# Designing a minibinder for a Rhizobium DUF3168 protein

How does a small protein grip a surface that mixes charged, polar and greasy groups? The site on this DUF3168 domain-containing protein from Rhizobium presents all three across its strands and loops. Covering a nonpolar group is usually favorable, but covering a charge strips away water, a cost that a well-placed partner must repay.

Target sequence: MSAANELLTAIHARLTGDAELLGMIGEDGIRDRLVTGRKLPCVLIGELVSNDYSTSTEGGEEHLLSLEIWSDAGGRKRAQLVASRLHSLLQDAALDLGQHHLVSLLHVKTQSRREAKTKLHVAELRFRAVTEPIGAA

Starting binder, 88 residues: SERKIKMELDPEILEKLQDPKKVIELAMEILKEEGIDVENPTIKVFRREDQVDVIVKAKDKVVKVYFIYADGKKTLIVKIRIIPKKNQ

The two are predicted to dock like this:
């Protein structure tokens, strides 16, 4: 199984396993796409981009991940709490990936915008992870 | 096994991380302080955009020391991974 797939699975499990986060967004609050008429705020797991991060002698990958918090005007403060919780859950987290070792998982930046079509607020949290195969010496 | 140390990234430590000889000395000092014994190791340094890796290969184990820049290079996370080489 690829490191990217193991990382996404572990991140999804980390988020869905956190009762405090689910209390903020509901049990259906973590999604892969925005669905009209569903509860806000919600968290979208964006694309994961994986790049080779190997040395001349050791395998490894870099993974760039985006998480988006979508909210309306009435939910802006709750969205800030969600962002804080996502950061707390993922910053330097020790995640079990199975066949890969998670060397690091670190927040890179957060950017906010108003989506023109929906007029919703979007906070994008970007993370960088580094993985390597277990047993690499 | 794996260990983690978090410290403030001051100018003296940053200078050591940028010098191949000094980063090796820093890694070996940290290993000594952590009680990790490595005899006559072969050492390689790999530099990446957001981290420096010091790979310490001894007879019985490989020790990987990761120096990871965090918080816009204000914080240094040091991770130590110990990998036994043999089934003895």
């Amino acid at each position: 199984m690829s490191a990217a797939n193991e990382l996404l699975t572990a991140i999804h499990a980390r988020l869905t396993g956190d009762a405090e986060l689910l209390g903020m967004i509901g049990e259906d609050g973590i999604r892969d796409r925005l669905v009209t008429g569903r509860k806000l705020p919600c968290v979208l797991i964006g694309e994961l981009v994986s790049n080779d991060y190997s040395t001349s002698t050791e395998g490894g990958e870099e993974h760039l991940l985006s998480l988006e918090i979508w909210s309306d005007a009435g939910g802006r403060k709750r969205a800030q709490l969600v962002a804080s919780r996502l950061h707390s859950l993922l910053q330097d987290a020790a995640l079990d990936l199975g066949q890969h070792h998670l060397v690091s998982l670190l927040h890179v930046k957060t950017q906010s915008r108003r989506e023109a079509k929906t007029k919703l607020h979007v906070a994008e949290l970007r993370f960088r992870a580094v993985t390597e195969p277990i047993g690499a010496a | 096994s794996e260990r983690k140390i978090k410290m403030e990234l001051d100018p003296e430590i940053l200078e050591k991380l940028q010098d191949p000889k000094k980063v090796i000395e820093l890694a070996m000092e940290i290993l000594k302080e952590e009680g990790i014994d490595v005899e006559n190791p072969t050492i390689k340094v790999f530099r990446r955009e957001d981290q420096v890796d010091v790979i310490v290969k001894a007879k019985d184990k490989v020790v990987k020391v990761y120096f990871i820049y965090a918080d816009g290079k204000k914080t240094l996370i040091v991770k130590i991974r110990i990998i036994p080489k043999k089934n003895q």

All structures and binding effects described here are computed, not measured. Replacements are always in the binder, and each design is made from, and compared with, the best design so far.

## 1. R81H

R81, on binder strand 5, lies against target H101 and forms a salt bridge with target E132. With histidine there, the design is predicted to bind far more weakly, and no reliable complex emerges. Histidine is shorter and mostly neutral, so it probably cannot maintain the ion pair.

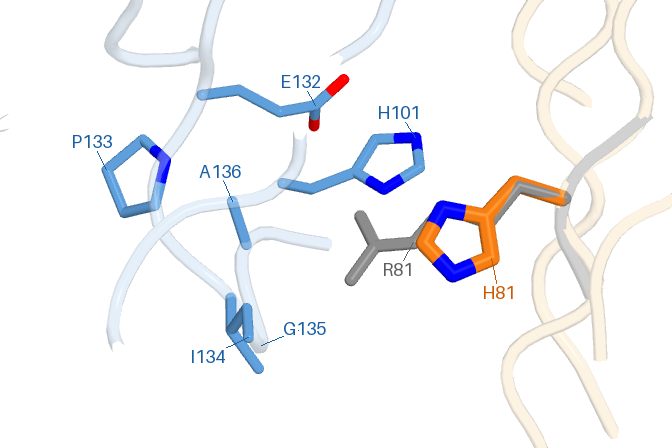
R81H overlaid on the earlier pose near target H101 and E132, with the old side chain gray, the new one orange and target residues blue. Here and below, any dashes link polar atoms that lie close in one sampled model; the text counts only contacts that most of the models share.

## 2. K44Y

This replacement puts a ring on strand 2, where binder K44 only grazes target T57. The predicted effect is strongly negative, and the binder's placement becomes uncertain. So faint a contact does not explain the loss, although added bulk or the missing positive charge might.

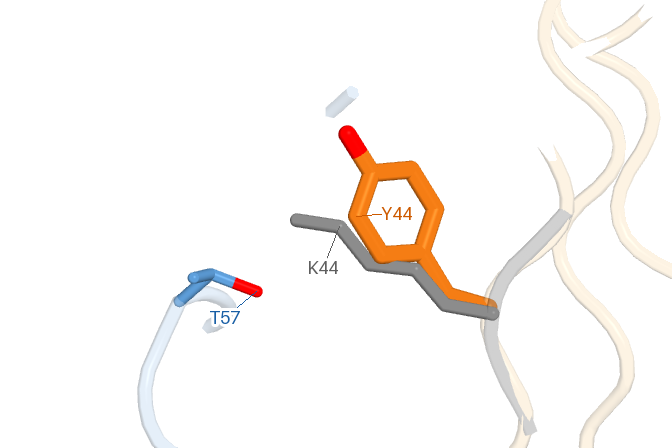
K44Y overlaid on the earlier pose beside target T57.

## 3. K79L

Binder K79, on strand 5, pairs with target D92 and donates a hydrogen bond to the backbone of target V103. The leucine design ranks far worse and has no dependable binding geometry. Leucine offers hydrocarbon but can make neither polar interaction, which is the likely cost.

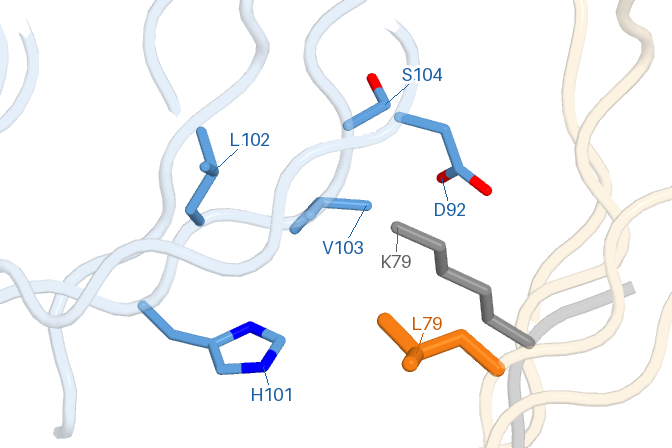
K79L with target D92, V103 and their neighbors.

## 4. K79G

Glycine removes the same side chain that reaches target D92 and V103. It is predicted to be highly deleterious, again leaving the complex undefined. Since a greasy side chain and an absent one fare alike, the position probably depends on lysine's charged tip.

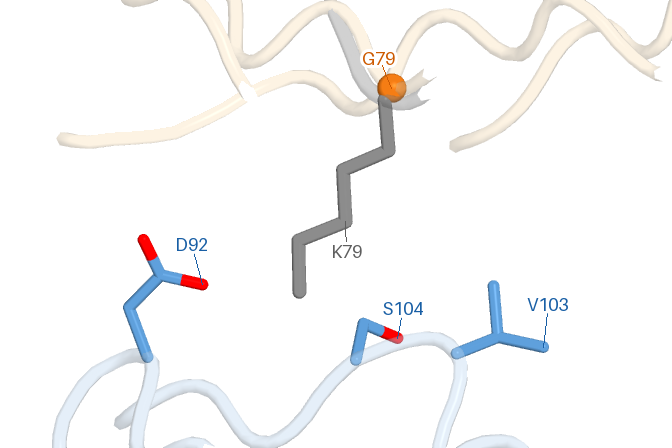
K79G superimposed on the earlier pose, with target D92, V103 and S104.

## 5. K57W/K64M/I77Y

Binder K57 on strand 3 has no lasting partner, K64 on strand 4 bridges target E58 and E132, and I77 on strand 5 rests on target D92. The combination is predicted to bind much more weakly, with no clear docking arrangement. Removing the lysine between the carboxylates is a plausible cause, but the new aromatic rings may contribute.

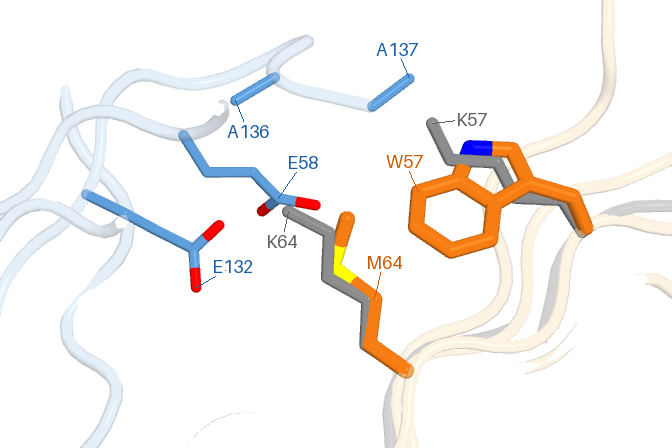
K64M and K57W laid onto the earlier pose near target E58 and E132.

## 6. K44L/I77Y/R81V

In the binder, K44 brushes target T57, I77 meets target D92, and R81 engages target H101 and E132. Replacing them together ranks far worse and yields no trustworthy contacts. The result agrees with the earlier losses at positions 44 and 81, though it isolates neither.

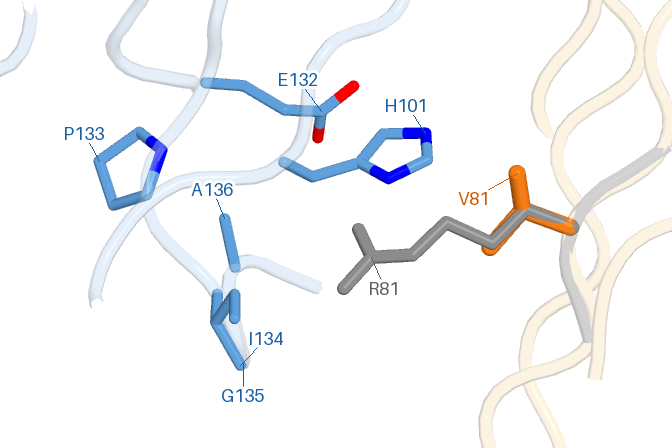
R81V laid onto the earlier pose near target H101 and E132.

## 7. R48K

From a binder loop, R48 lies along target Y53 and hydrogen bonds to its backbone. Lysine keeps the charge. Its predicted effect is sharply negative, and the binder cannot be placed with assurance. Charge alone seems insufficient: arginine's flat guanidinium may be what allows packing and hydrogen bonding at once.

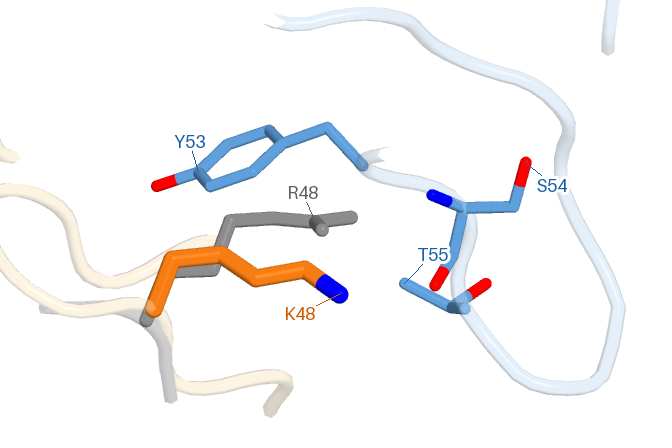
R48K overlaid on the earlier pose, with target Y53, S54 and T55.

## 8. I68F

Binder I68, on strand 4, sits against target S104. With phenylalanine, the design is predicted to bind more weakly. The ring spreads over target V103, S104 and L106, but binder D50 loses its salt bridge to target R128. The larger side chain may shift the binder enough to trade a useful interaction for local packing.

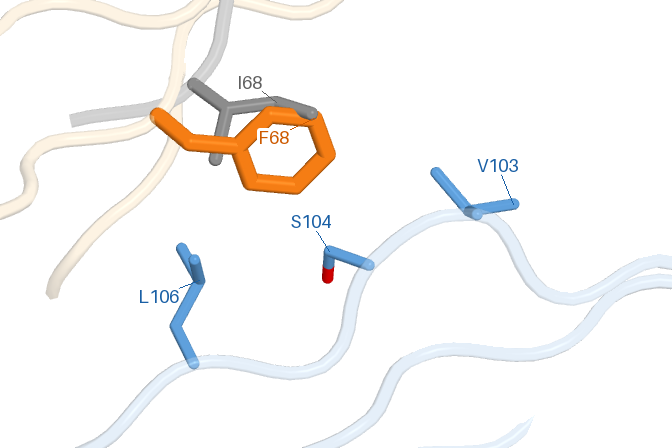
I68F with target V103, S104 and L106.

## 9. R81K

Lysine offers a different cation where binder R81 meets target H101 and E132. The design ranks far worse, without a well-defined complex. Taken with R81H, this suggests that arginine's reach and planar head matter along with its charge. The starting sequence remains the best design so far.

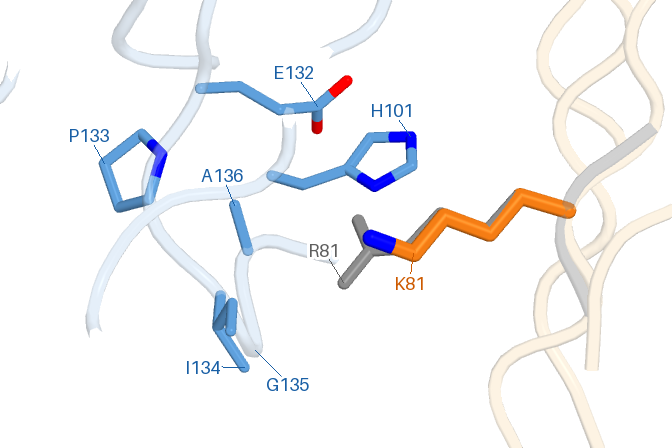
R81K superimposed on the earlier pose near target H101 and E132.

## 10. F46I

On strand 2, binder F46 presses against target T55. Isoleucine is predicted to be beneficial, and this becomes the best design so far. I46 keeps the contact with T55 and also reaches target E58, while binder K44 gains a hydrogen bond to target T57.

The smaller, branched side chain may let the strand settle closer to this target loop. That apparently outweighs two possible costs: binder E2 loses its hydrogen bond to target H101, and binder D53 comes near the like charge of target E132.

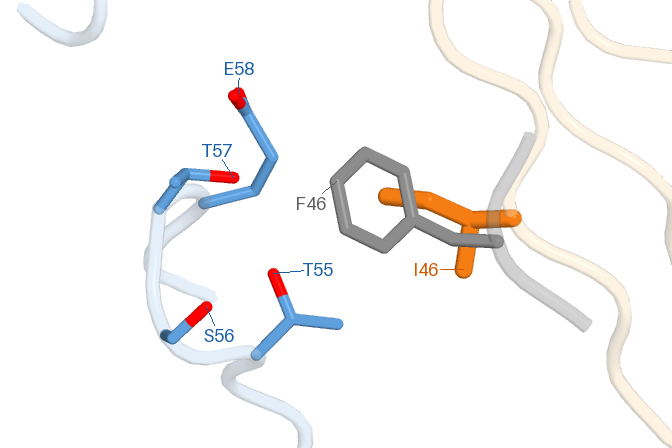
F46I beside target T55, S56, T57 and E58.

## 11. E2V

With F46I carried forward, binder E2 on strand 1 still leans on target H101. Valine is predicted to be neutral and is not kept. V2 scarcely reaches H101, binder R81 gains packing against target I134, and a salt bridge from binder K6 to target D92 disappears. These changes may roughly cancel.

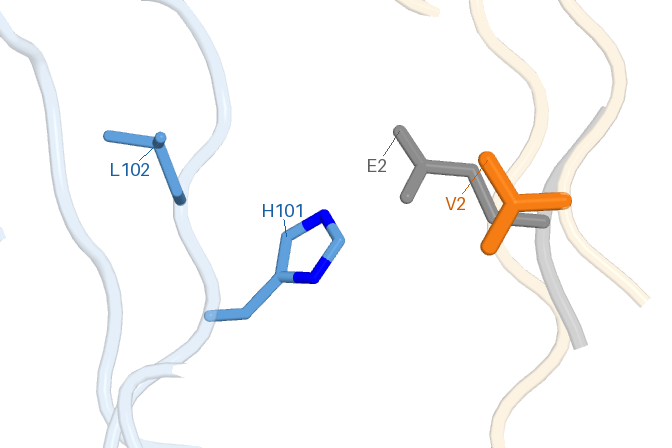
E2V with target H101 and L102.

## 12. E2A/R48F/Q51M

Binder E2 contacts target H101, R48 holds target Y53, and Q51 on strand 3 skims target Y53, V103, S104 and V130. Predicted binding is far weaker after these replacements, and no convincing complex forms. Phenylalanine cannot supply arginine's hydrogen bond, making R48F a suspect in light of R48K, but the other replacements are not cleared.

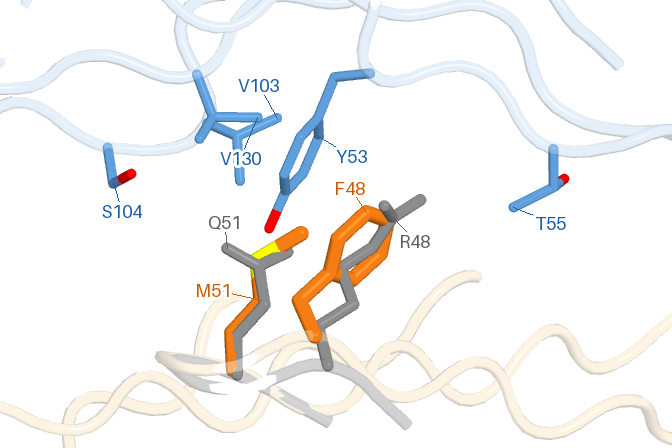
R48F and Q51M overlaid on the earlier pose, with target Y53, V103, S104 and V130.

## 13. I55N/V62Q/R81N

Amides replace binder I55, which touches target E58 from strand 3, V62, which touches target A137 from strand 4, and R81, the partner of target H101 and E132. The design ranks worse. N55 hardly meets E58, Q62 has no persistent contact, and N81 keeps H101 but lacks the salt bridge. Binder E2 regains its hydrogen bond to H101, apparently too little to offset the lost packing and charge pairing.

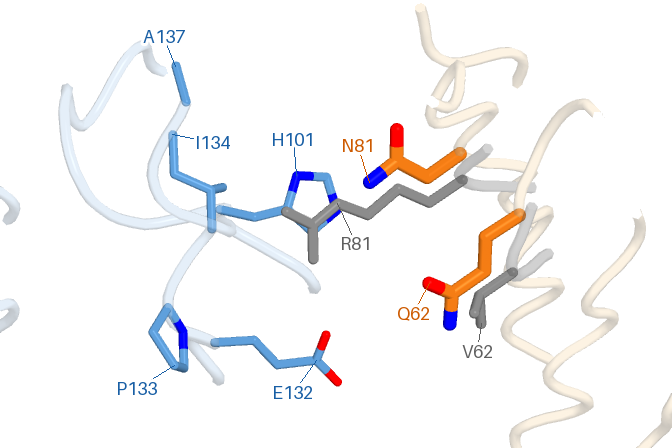
R81N and V62Q with target H101, E132 and A137.

## 14. I46K/V62M/Y66A

Binder I46 fits against target T55 and E58, and V62 against target A137. Binder Y66, on strand 4, covers target V103 and E132 and hydrogen bonds to the latter. Together the replacements are predicted to be severely deleterious, leaving the binding mode unresolved. Losing the tyrosine's ring and hydroxyl could be responsible, as could placing a charge at position 46.

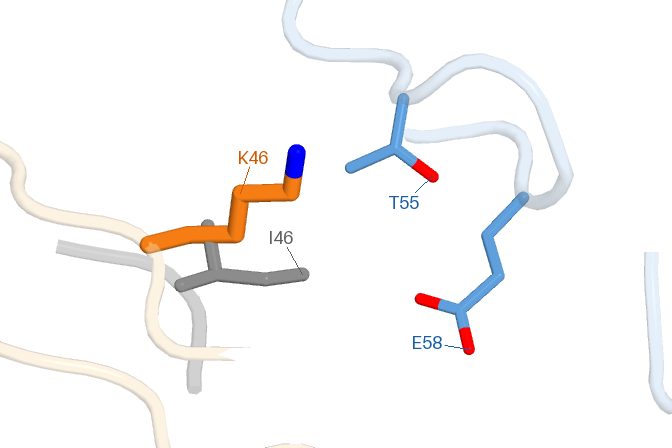
I46K with target T55 and E58.

## 15. E2L/D71N/I77W

Here binder E2 rests on target H101, loop residue D71 lightly touches target Q91, and I77 lies over target D92. The predicted effect is large and negative. L2 only brushes target L102 and V103, N71 has no steady partner, and W77 settles on target L106.

Binder K4 gains a hydrogen bond to the backbone of D92 and Q51 packs against target Y53, but K6 loses its salt bridge to D92 and I68 leaves target S104. The bulky tryptophan may displace the sheet, although its role is not isolated.

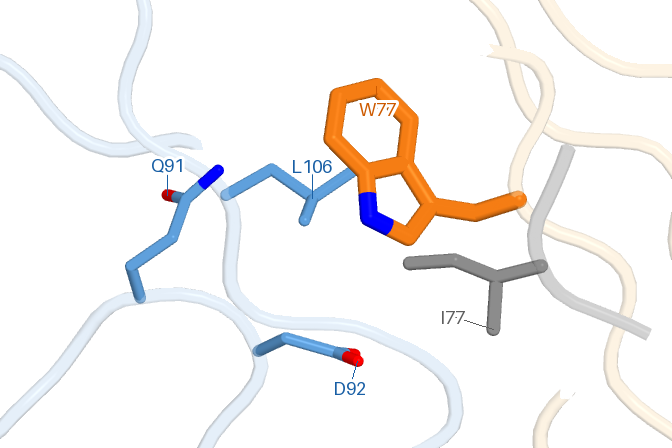
I77W with target Q91, D92 and L106.

## 16. K4Y/D50F/R81M

Each replaced binder residue forms a salt bridge: K4 on strand 1 with target D92, loop residue D50 with target R128, and R81 with target E132. D50 also hydrogen bonds to target Y53. The design ranks far worse and finds no credible placement. Uncharged side chains probably cannot compensate the target charges they would cover.

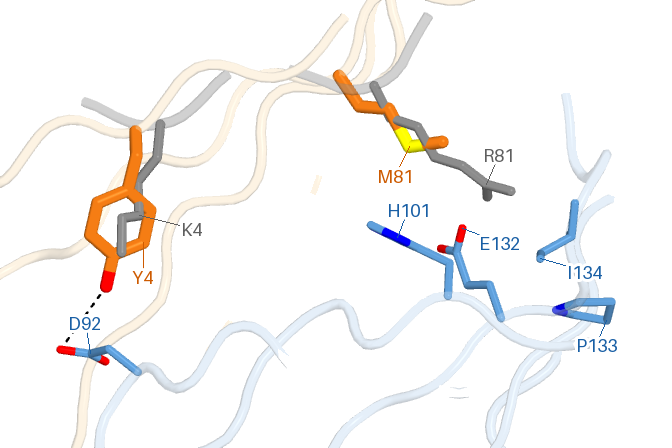
R81M and K4Y with target D92, H101 and E132.

## 17. E2V/I5R/D50E

Binder E2 touches target H101, I5 on strand 1 has no regular target contact, and D50 engages target Y53 and R128. This design is predicted to bind more tightly and becomes the best design so far, with all three replacements carried forward.

V2 grazes H101, R5 has no steady partner, and E50 packs against R128 in place of the earlier polar interactions. Binder K57 gains a salt bridge to target E58 and R81 reaches target I134, while K6 loses its pairing with target D92. E2V alone is predicted to be neutral, so the gain probably involves I5R, D50E or the combination; the contacts do not settle which.

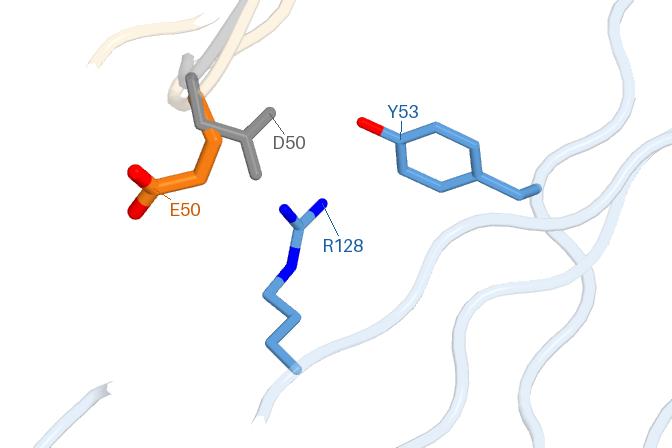
D50E with target Y53 and R128.

## 18. I13L/I55R/Y69I

Binder I13, in helix 1, makes no lasting target contact, I55 lies against target E58, and Y69 on strand 4 just reaches target L106. The replacements are predicted to be deleterious. R55 forms a salt bridge with E58, but binder K57 loses its own, so one ion pair may simply displace another.

Packing of binder E50 on target R128 and I77 on target D92 also disappears. Binder E49 gains a backbone hydrogen bond to target Y53 but approaches the like charge of target E62.

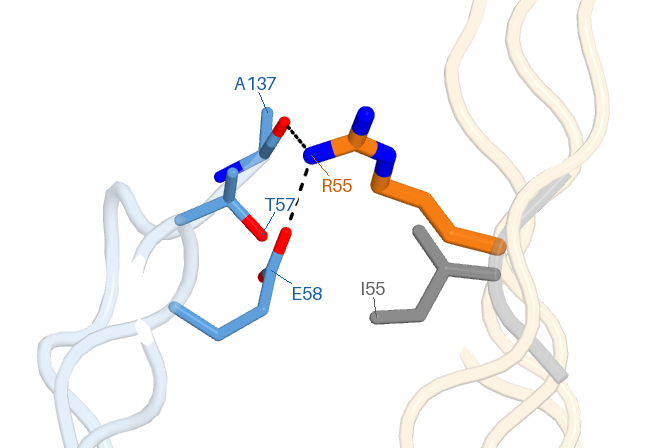
I55R with target T57, E58 and A137.

## 19. I36V/D53L/I55R

Binder loop residue I36 has no stable contact with the target. On strand 3, D53 sits near the negative charge of target E132, and I55 touches target E58. The design ranks worse. L53 packs against E58, R55 pairs with it, and binder K44 packs against target T57, yet K57 again loses its salt bridge. Relieving an apparent repulsion is not enough here. Competition between R55 and K57 fits both I55R designs, though neither tests that replacement alone.

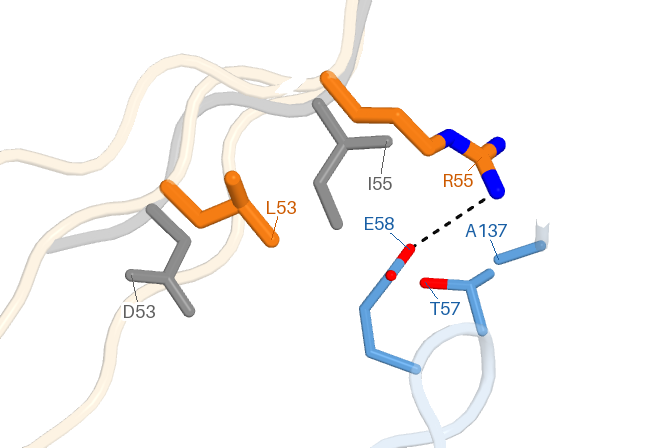
I55R and D53L with target T57, E58 and A137.

## What the target wants from a binder

The best design overall is design 17, which carries E2V/I5R/F46I/D50E. It ranks far better than the start and has a confidently predicted interface.

Final sequence: SVRKRKMELDPEILEKLQDPKKVIELAMEILKEEGIDVENPTIKVIRREEQVDVIVKAKDKVVKVYFIYADGKKTLIVKIRIIPKKNQ

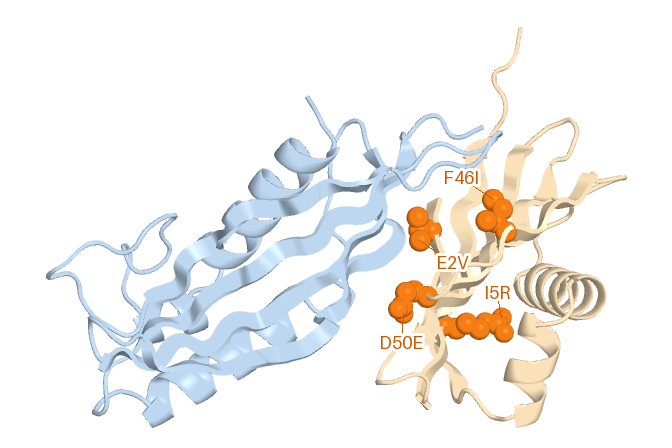
The final complex, with the target pale blue, the binder pale orange and the side chains of E2V/I5R/F46I/D50E as orange spheres.

The predictions favor a sheet that presents positive side chains to the target's acids. Binder K4 and K79 meet target D92, K57 and K64 meet target E58, and K64 and R81 meet target E132. Single replacements give the clearest support for lysine at 79, which also bonds to the target V103 backbone, and for arginine at 81 and at 48, the latter against target Y53. Lysine does not substitute for either arginine. Beside target T57, binder K44 is preferred to tyrosine.

Among these polar anchors, compact hydrophobic residues are favored. Isoleucine ranks above phenylalanine both at binder position 46, against target T55 and E58, and at 68, against target S104. Binder I55, Y66 and I77 also appear worth keeping, and glutamate at 50 is compatible with target R128, although this evidence comes only from combined replacements. Binder position 2 tolerates valine.

The predictions argue against neutralizing or shortening the basic anchors, adding bulky rings to the binding face, and placing an arginine where it may compete with K57 for target E58. A new contact is best judged together with whatever the rest of the interface loses.